Substitutions in a minibinder against DNA polymerase III subunit theta

The target, DNA polymerase III subunit theta: MKTNLAQLEQTEMDKVNVDLAAAGVAFKERYNMPVVAEAVEREQPEHLRAWFRERLIAHRLASVSLSRLPYEPKVK

The starting minibinder, 80 residues long: SMIEKNVRIINLLIEQLKERVKEAKTLEEAKRLKDKGEDFVDDVILILILEGASEETVREAGNRAKEVVREAEARIRALS

Here is the predicted structure of the unmutated complex.
Amino acid sequence: MKTNLAQLEQTEMDKVNVDLAAAGVAFKERYNMPVVAEAVEREQPEHLRAWFRERLIAHRLASVSLSRLPYEPKVK
Amino acid sequence: SMIEKNVRIINLLIEQLKERVKEAKTLEEAKRLKDKGEDFVDDVILILILEGASEETVREAGNRAKEVVREAEARIRALS
């Protein structure tokens, strides 16, 4: 088990990066913006793809209740 | 709290991206990092809203994340 502080922080940073990507996908889907969830998943580190899928499901559910956002993401 | 932990990790990610911007050696790389920074700002705002963060927390985190974009813009000018 890796326990040094730098490795723990990098692990948490990697997980948050994947979570951010999943939130972006769920949001684009919610507002009918172009996105391919499987393509975004393949961009994630292999060992974190299950985490990506888990977070995507959670964000999809959470996004159903969004009716107003203070910020609209850019269409790309 | 969960929000405070995520803000701390987001700040570490901001510093990591700033270092990548400083290390960019080509105009193309700097432009990619600018685009990545713009997406990062949007994603930071979204995830904090989804977690229920206050408007002030979202605004502050978004403003800090925008520093990546500004540094990438400066790097683009330096490499142009």
């Amino acid at each position: 088990m890796k326990t040094n502080l730098a490795q723990l922080e990098q692990t948490e940073m990697d997980k948050v990066n994947v979570d951010l990507a999943a939130a972006g996908v769920a949001f684009k889907e919610r507002y009918n913006m172009p996105v391919v969830a499987e393509a975004v998943e393949r961009e994630q580190p292999e060992h974190l793809r299950a985490w990506f899928r888990e977070r995507l499901i959670a964000h999809r559910l959470a996004s159903v209740s969004l009716s107003r956002l203070p910020y609209e993401p850019k269409v790309k | 709290s969960m929000i405070e932990k995520n803000v701390r990790i987001i700040n570490l990610l901001i510093e990591q991206l700033k270092e990548r911007v400083k290390e960019a050696k080509t105009l193309e790389e700097a432009k990619r990092l600018k685009d990545k920074g713009e997406d990062f700002v949007d994603d930071v705002i979204l995830i904090l809203i989804l977690e229920g963060a206050s408007e002030e927390t979202v605004r502050e985190a978004g403003n800090r994340a925008k520093e990546v974009v500004r540094e990438a813009e400066a790097r683009i000018r330096a490499l142009s």

The site was a largely helical surface, which the binder approached with two helices of its own. Helix 1 laid I9, L12, L13 and Q16 along the stretch around target M13 and V16. Helix 2 covered target L20, A23, F27 and H59, and also reached the target's C-terminal tail between P70 and K76. All structures and effects on binding described here were computed rather than measured.

1. Following D43N, predicted binding to the target was enhanced over the starting design. This helix 2 residue rested against target L20 both as aspartate and as asparagine, while elsewhere binder E38 lost its salt bridge to target K74. A neutral amide may be easier to accommodate beside a leucine than a charged carboxylate, but the contacts themselves did not explain the gain. This variant became the current lead.

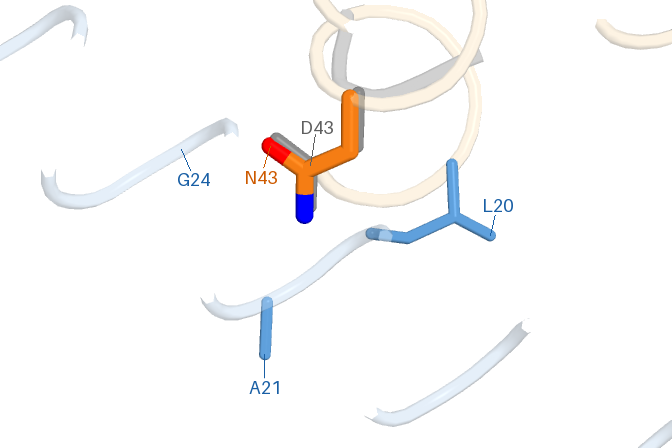
D43N near target L20, A21 and G24, with the old side chain in gray, the new one in orange and target residues in blue. These views use one predicted model apiece and draw its polar contacts as dashes; the text counts only contacts that most of the models share.

2. I'd call L12F a heavy loser for predicted binding. The leucine, on helix 1, had touched target M13. Phenylalanine kept that contact and reached target E9, and binder I45 picked up target Y71. The added contacts did not account for so large a drop, though a rigid ring may have fitted poorly here. The current lead kept L12.

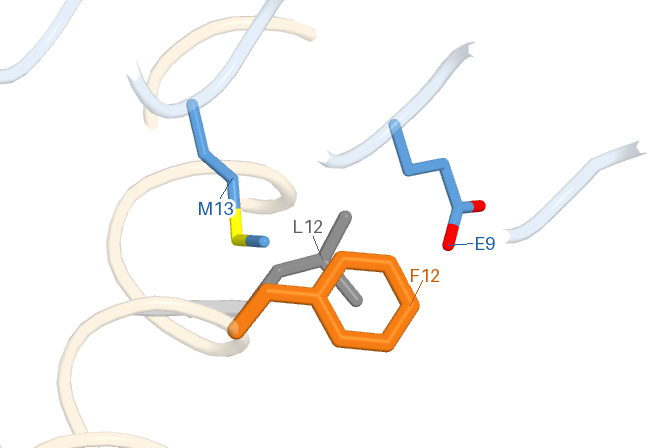
L12F beside target E9 and M13.

3. Where N43I was made, the binder's modelled affinity slipped a long way. Asparagine had sat against target L20, whereas the isoleucine variant could not be placed reliably on the target, leaving no new contacts to interpret. A hydrophobic neighbour was evidently no guarantee that a hydrophobic side chain would suit, and I suspect the branching near the backbone was awkward here. N43 stayed.

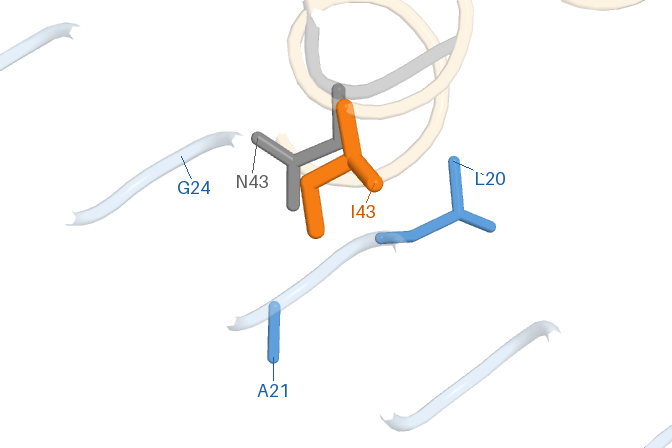
N43I laid onto the earlier design's pose, with target L20, A21 and G24.

4. With L50V, the computed association with the target seemed to deteriorate. From helix 2, the leucine had reached target H59, A62 and S63 and the loop residue L66. Valine lost all of these and met target F27 instead, and a new salt bridge between binder R8 and target E9 did not make up the difference. Valine was probably too short to fill this part of the site, and L50 was retained.

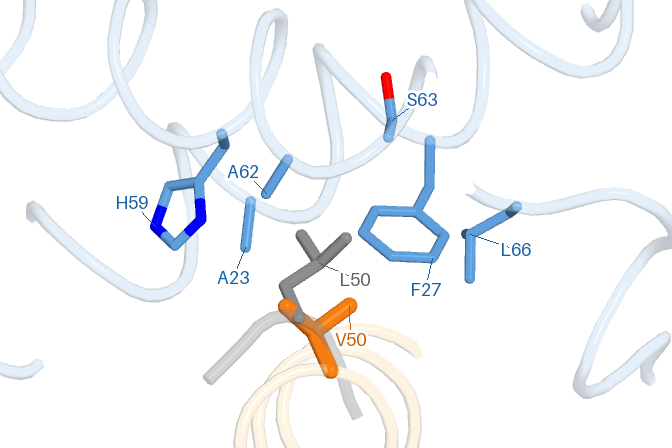
L50V among target A23, F27, H59, A62, S63 and L66.

5. Judged against the current lead, L13S conferred greatly diminished binding in the prediction. The helix 1 leucine had nestled among target M13, V16 and N17, and with serine there the model settled on no trustworthy arrangement of the complex. A small hydroxyl side chain would leave much of that surface uncovered, which plausibly cost hydrophobic burial. The variant was set aside.

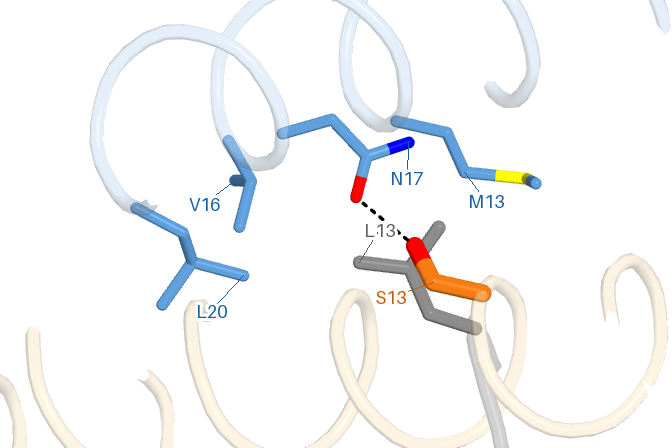
L13S facing target M13, V16, N17 and L20.

6. Here is the call for I47F: predicted binding was up, by a wide margin. Isoleucine and phenylalanine on helix 2 had the same partners, target D19, L20, A23 and H59. My reading is that the larger, flat ring filled the space between them more completely, burying more of the leucine and alanine and offering an aromatic surface to the histidine. The current lead now carried D43N and I47F.

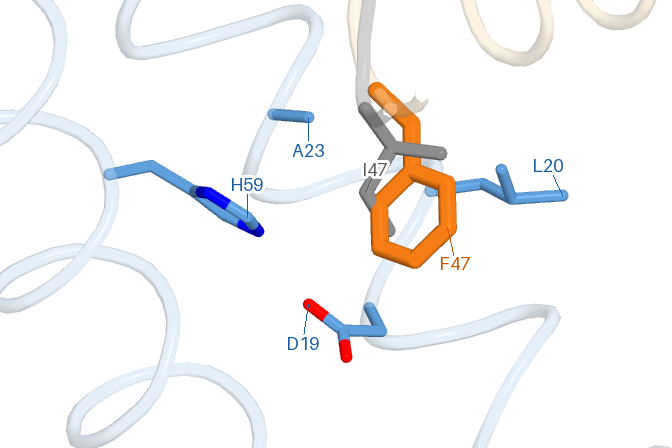
I47F surrounded by target D19, L20, A23 and H59.

7. Following F47D, modelled binding was sharply reduced. The ring had lain among target D19, L20, A23 and H59, and the aspartate variant gave no dependable binding geometry. Aspartate would both remove the hydrophobic bulk and put a negative charge near target D19, either of which could have been costly. The current lead kept F47.

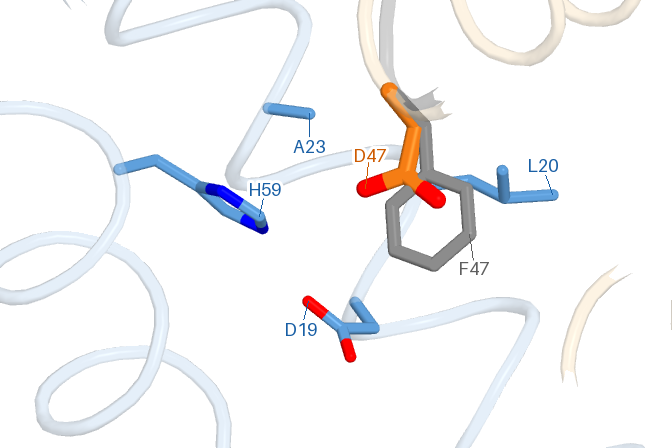
F47D superimposed on the earlier design's pose, with target D19, L20, A23 and H59.

8. I'd count N43Y a loser for computed binding. Asparagine had touched only target L20, and tyrosine extended along the same target helix to A21 and G24. As with L12F, a wider footprint did not mean a better design. Taken with N43I, this suggested that position 43 was poorly suited to bulkier, more hydrophobic side chains, and asparagine remained.

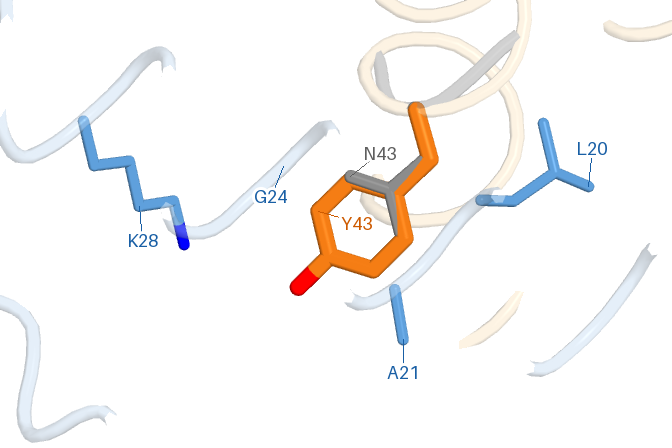
N43Y alongside target L20, A21, G24 and K28.

9. Where L13D was made, expected affinity fell steeply. Leucine had covered target M13, V16 and N17, but with aspartate the binder's position on the target became uncertain, as it had with serine. Burying a carboxylate against methionine and valine is expensive, and aspartate is also a poor helix former, so both effects may have contributed. L13 stayed.

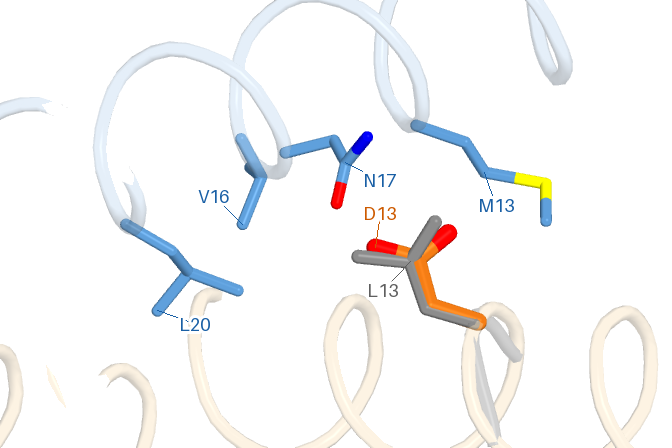
L13D placed on the earlier design's pose, with target M13, V16, N17 and L20.

10. With L13F, the predicted association seemed to deteriorate badly. Phenylalanine still met target M13 and N17 but lost the leucine's contact with V16. Hydrophobicity alone was therefore not enough at this position, and I would infer that the ring was too bulky to sit well between the helices. The current lead was unchanged.

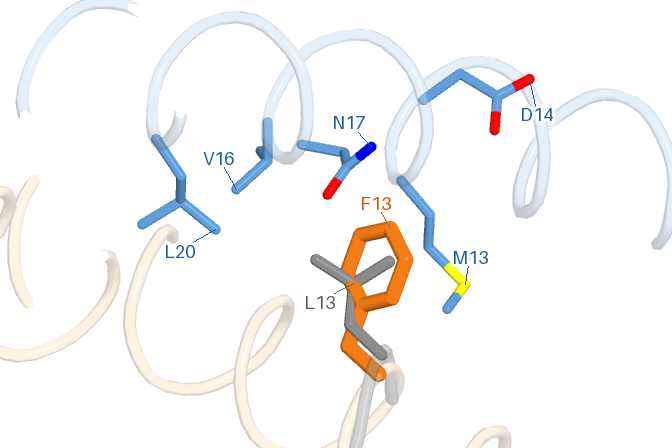
L13F near target M13, D14, V16, N17 and L20.

11. Judged against the current lead, L46A conferred improved binding in the model. Alanine preserved this helix 2 position's contact with target F27, and binder I49, a turn further along, now touched the same ring. Trimming the leucine may have let the helix settle more comfortably around it, and alanine's strong helical preference could also have helped. L46A joined D43N and I47F in the current lead.

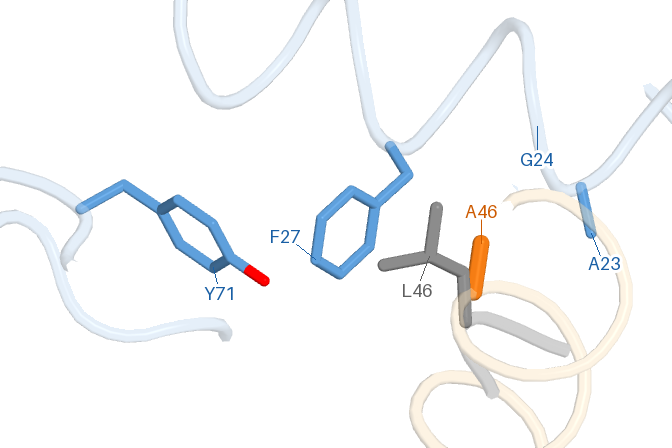
L46A with target A23, G24, F27 and Y71.

12. The call for K5A was that predicted binding stayed flat. The lysine, near the start of helix 1, had formed a salt bridge with target E12, while alanine made no persistent contact with the target. That ion pair apparently contributed little, as is common when water competes for both charges. The current lead retained K5.

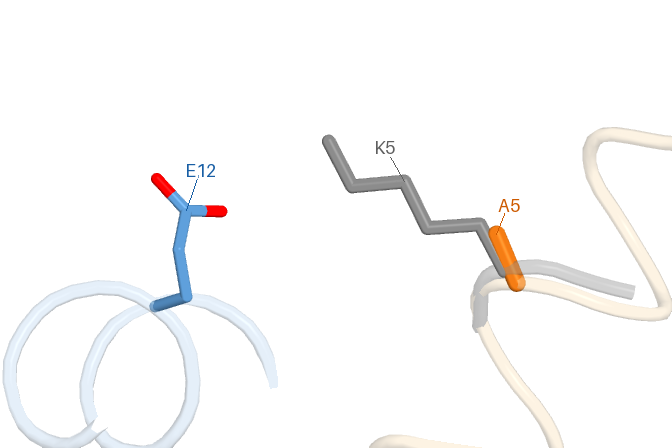
K5A opposite target E12.

13. Following K5R, computed binding was essentially unaltered. Arginine formed a salt bridge with target E12 just as lysine had. Since neither removing the positive charge nor presenting it on a different side chain mattered much, position 5 looked permissive. The substitution was not carried forward.

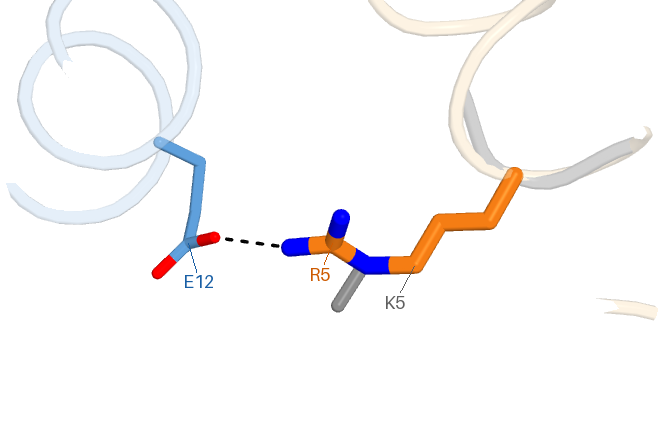
K5R next to target E12.

14. I'd call L13V neutral for predicted binding. Valine kept the contacts with target M13 and N17 and gave up V16. Phenylalanine had made the same trade and fared far worse, so losing target V16 was unlikely to explain that result by itself. The substitutions here pointed instead to a need for an aliphatic side chain of moderate size. The current lead kept leucine.

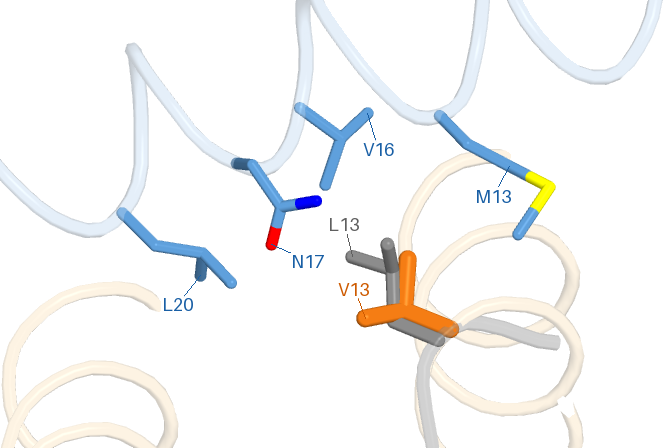
L13V against target M13, V16, N17 and L20.

15. Where I10L was made, modelled affinity was preserved. Both isomers reached from helix 1 to target L20. They offer similar hydrophobic volume, and this contact seemed indifferent to where the side chain branched. I10 remained in place.

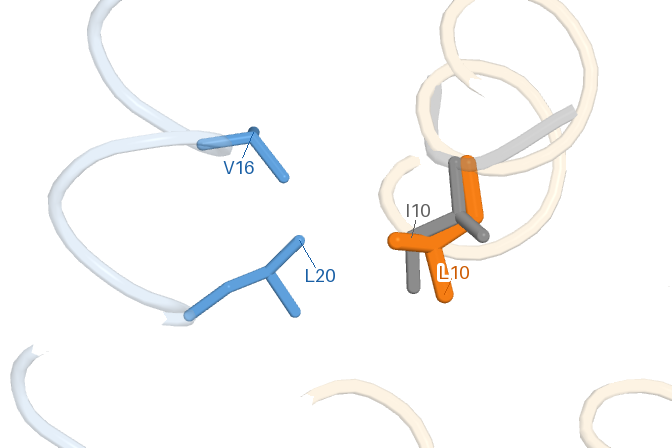
I10L beside target V16 and L20.

16. With N43D, the predicted association seemed to hold. This restored the starting aspartate, which leaned on target L20 just as asparagine did. The advantage of asparagine in the first variant was thus no longer apparent in a binder carrying F47 and A46. It may have depended on the surrounding residues, though the contacts did not show how. The current lead kept N43.

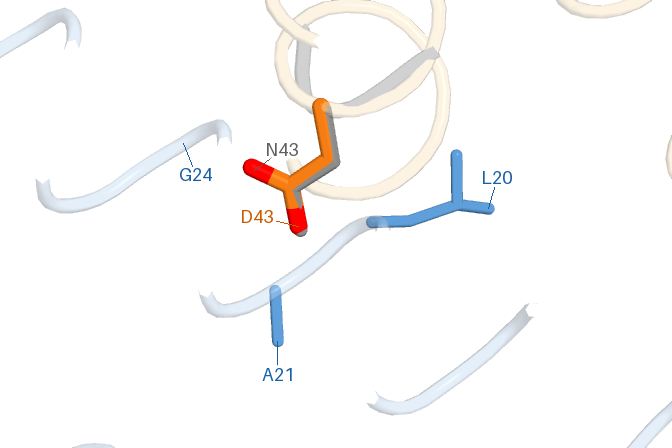
N43D near target L20, A21 and G24.

17. Judged against the current lead, E51R conferred no appreciable change in computed binding. The helix 2 glutamate had formed a salt bridge with target R55, and arginine put a positive charge near that residue instead. The contacts alone would have suggested a penalty, but these long, flexible side chains may have been well screened by solvent. E51 was retained.

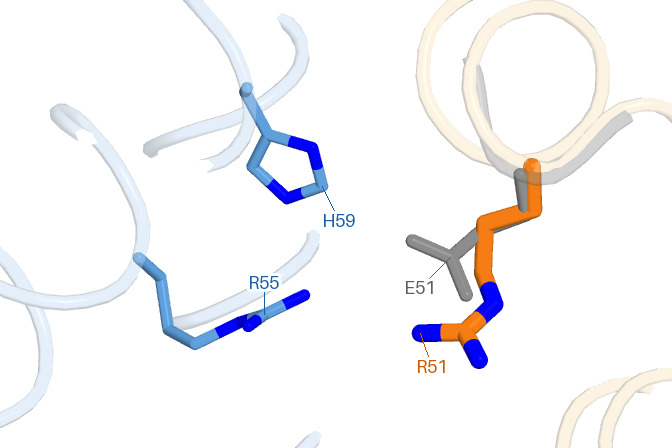
E51R with target R55 and H59.

The best design overall was variant 11, which combined D43N, L46A and I47F and was predicted to bind far better than the starting design.

Its sequence: SMIEKNVRIINLLIEQLKERVKEAKTLEEAKRLKDKGEDFVDNVIAFLILEGASEETVREAGNRAKEVVREAEARIRALS

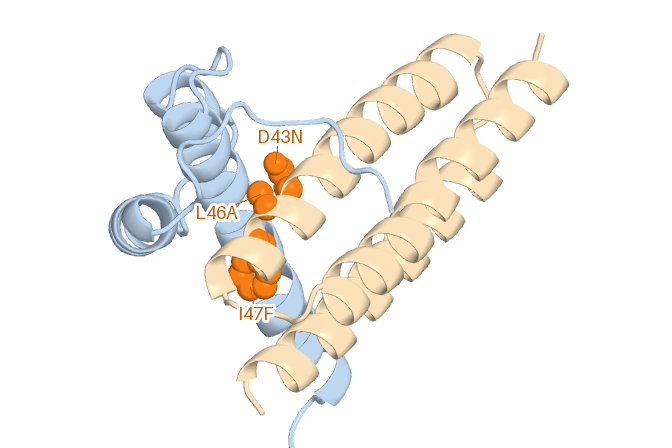
The whole final complex, with the target in pale blue, the binder in pale orange and the side chains that differ from the start as orange spheres.

The predictions favored a binder that covered the target's helical surface with closely fitted, mostly hydrophobic side chains. On helix 1, binder I9, L12, L13 and Q16 gathered around target M13, with Q16 also hydrogen bonding to target Q10. Binder I10, F40, N43, V44 and F47 surrounded target L20, binder A46 and I49 met target F27, and binder L50 reached from target A23 to H59, A62, S63 and L66. The starting contacts with the target's tail, from P70 to K76, were absent from the best design.

The preferred size differed by position. Phenylalanine at binder position 47 gave the largest predicted gain, whereas alanine did better than leucine next door at 46. Position 50 favored leucine over the shorter valine, and position 13 accepted either. Position 43 did best with a small polar residue, with asparagine ahead of aspartate only in the starting background. Position 10 took either isoleucine or leucine, and the salt bridges from positions 5 and 51 could each be given up at little computed cost.

The predictions argued against aspartate at 47, serine or aspartate at 13, phenylalanine at 12 or 13, and isoleucine or tyrosine at 43. Across the series, matching a side chain's shape and polarity to its patch of the target appeared to matter more than touching additional residues.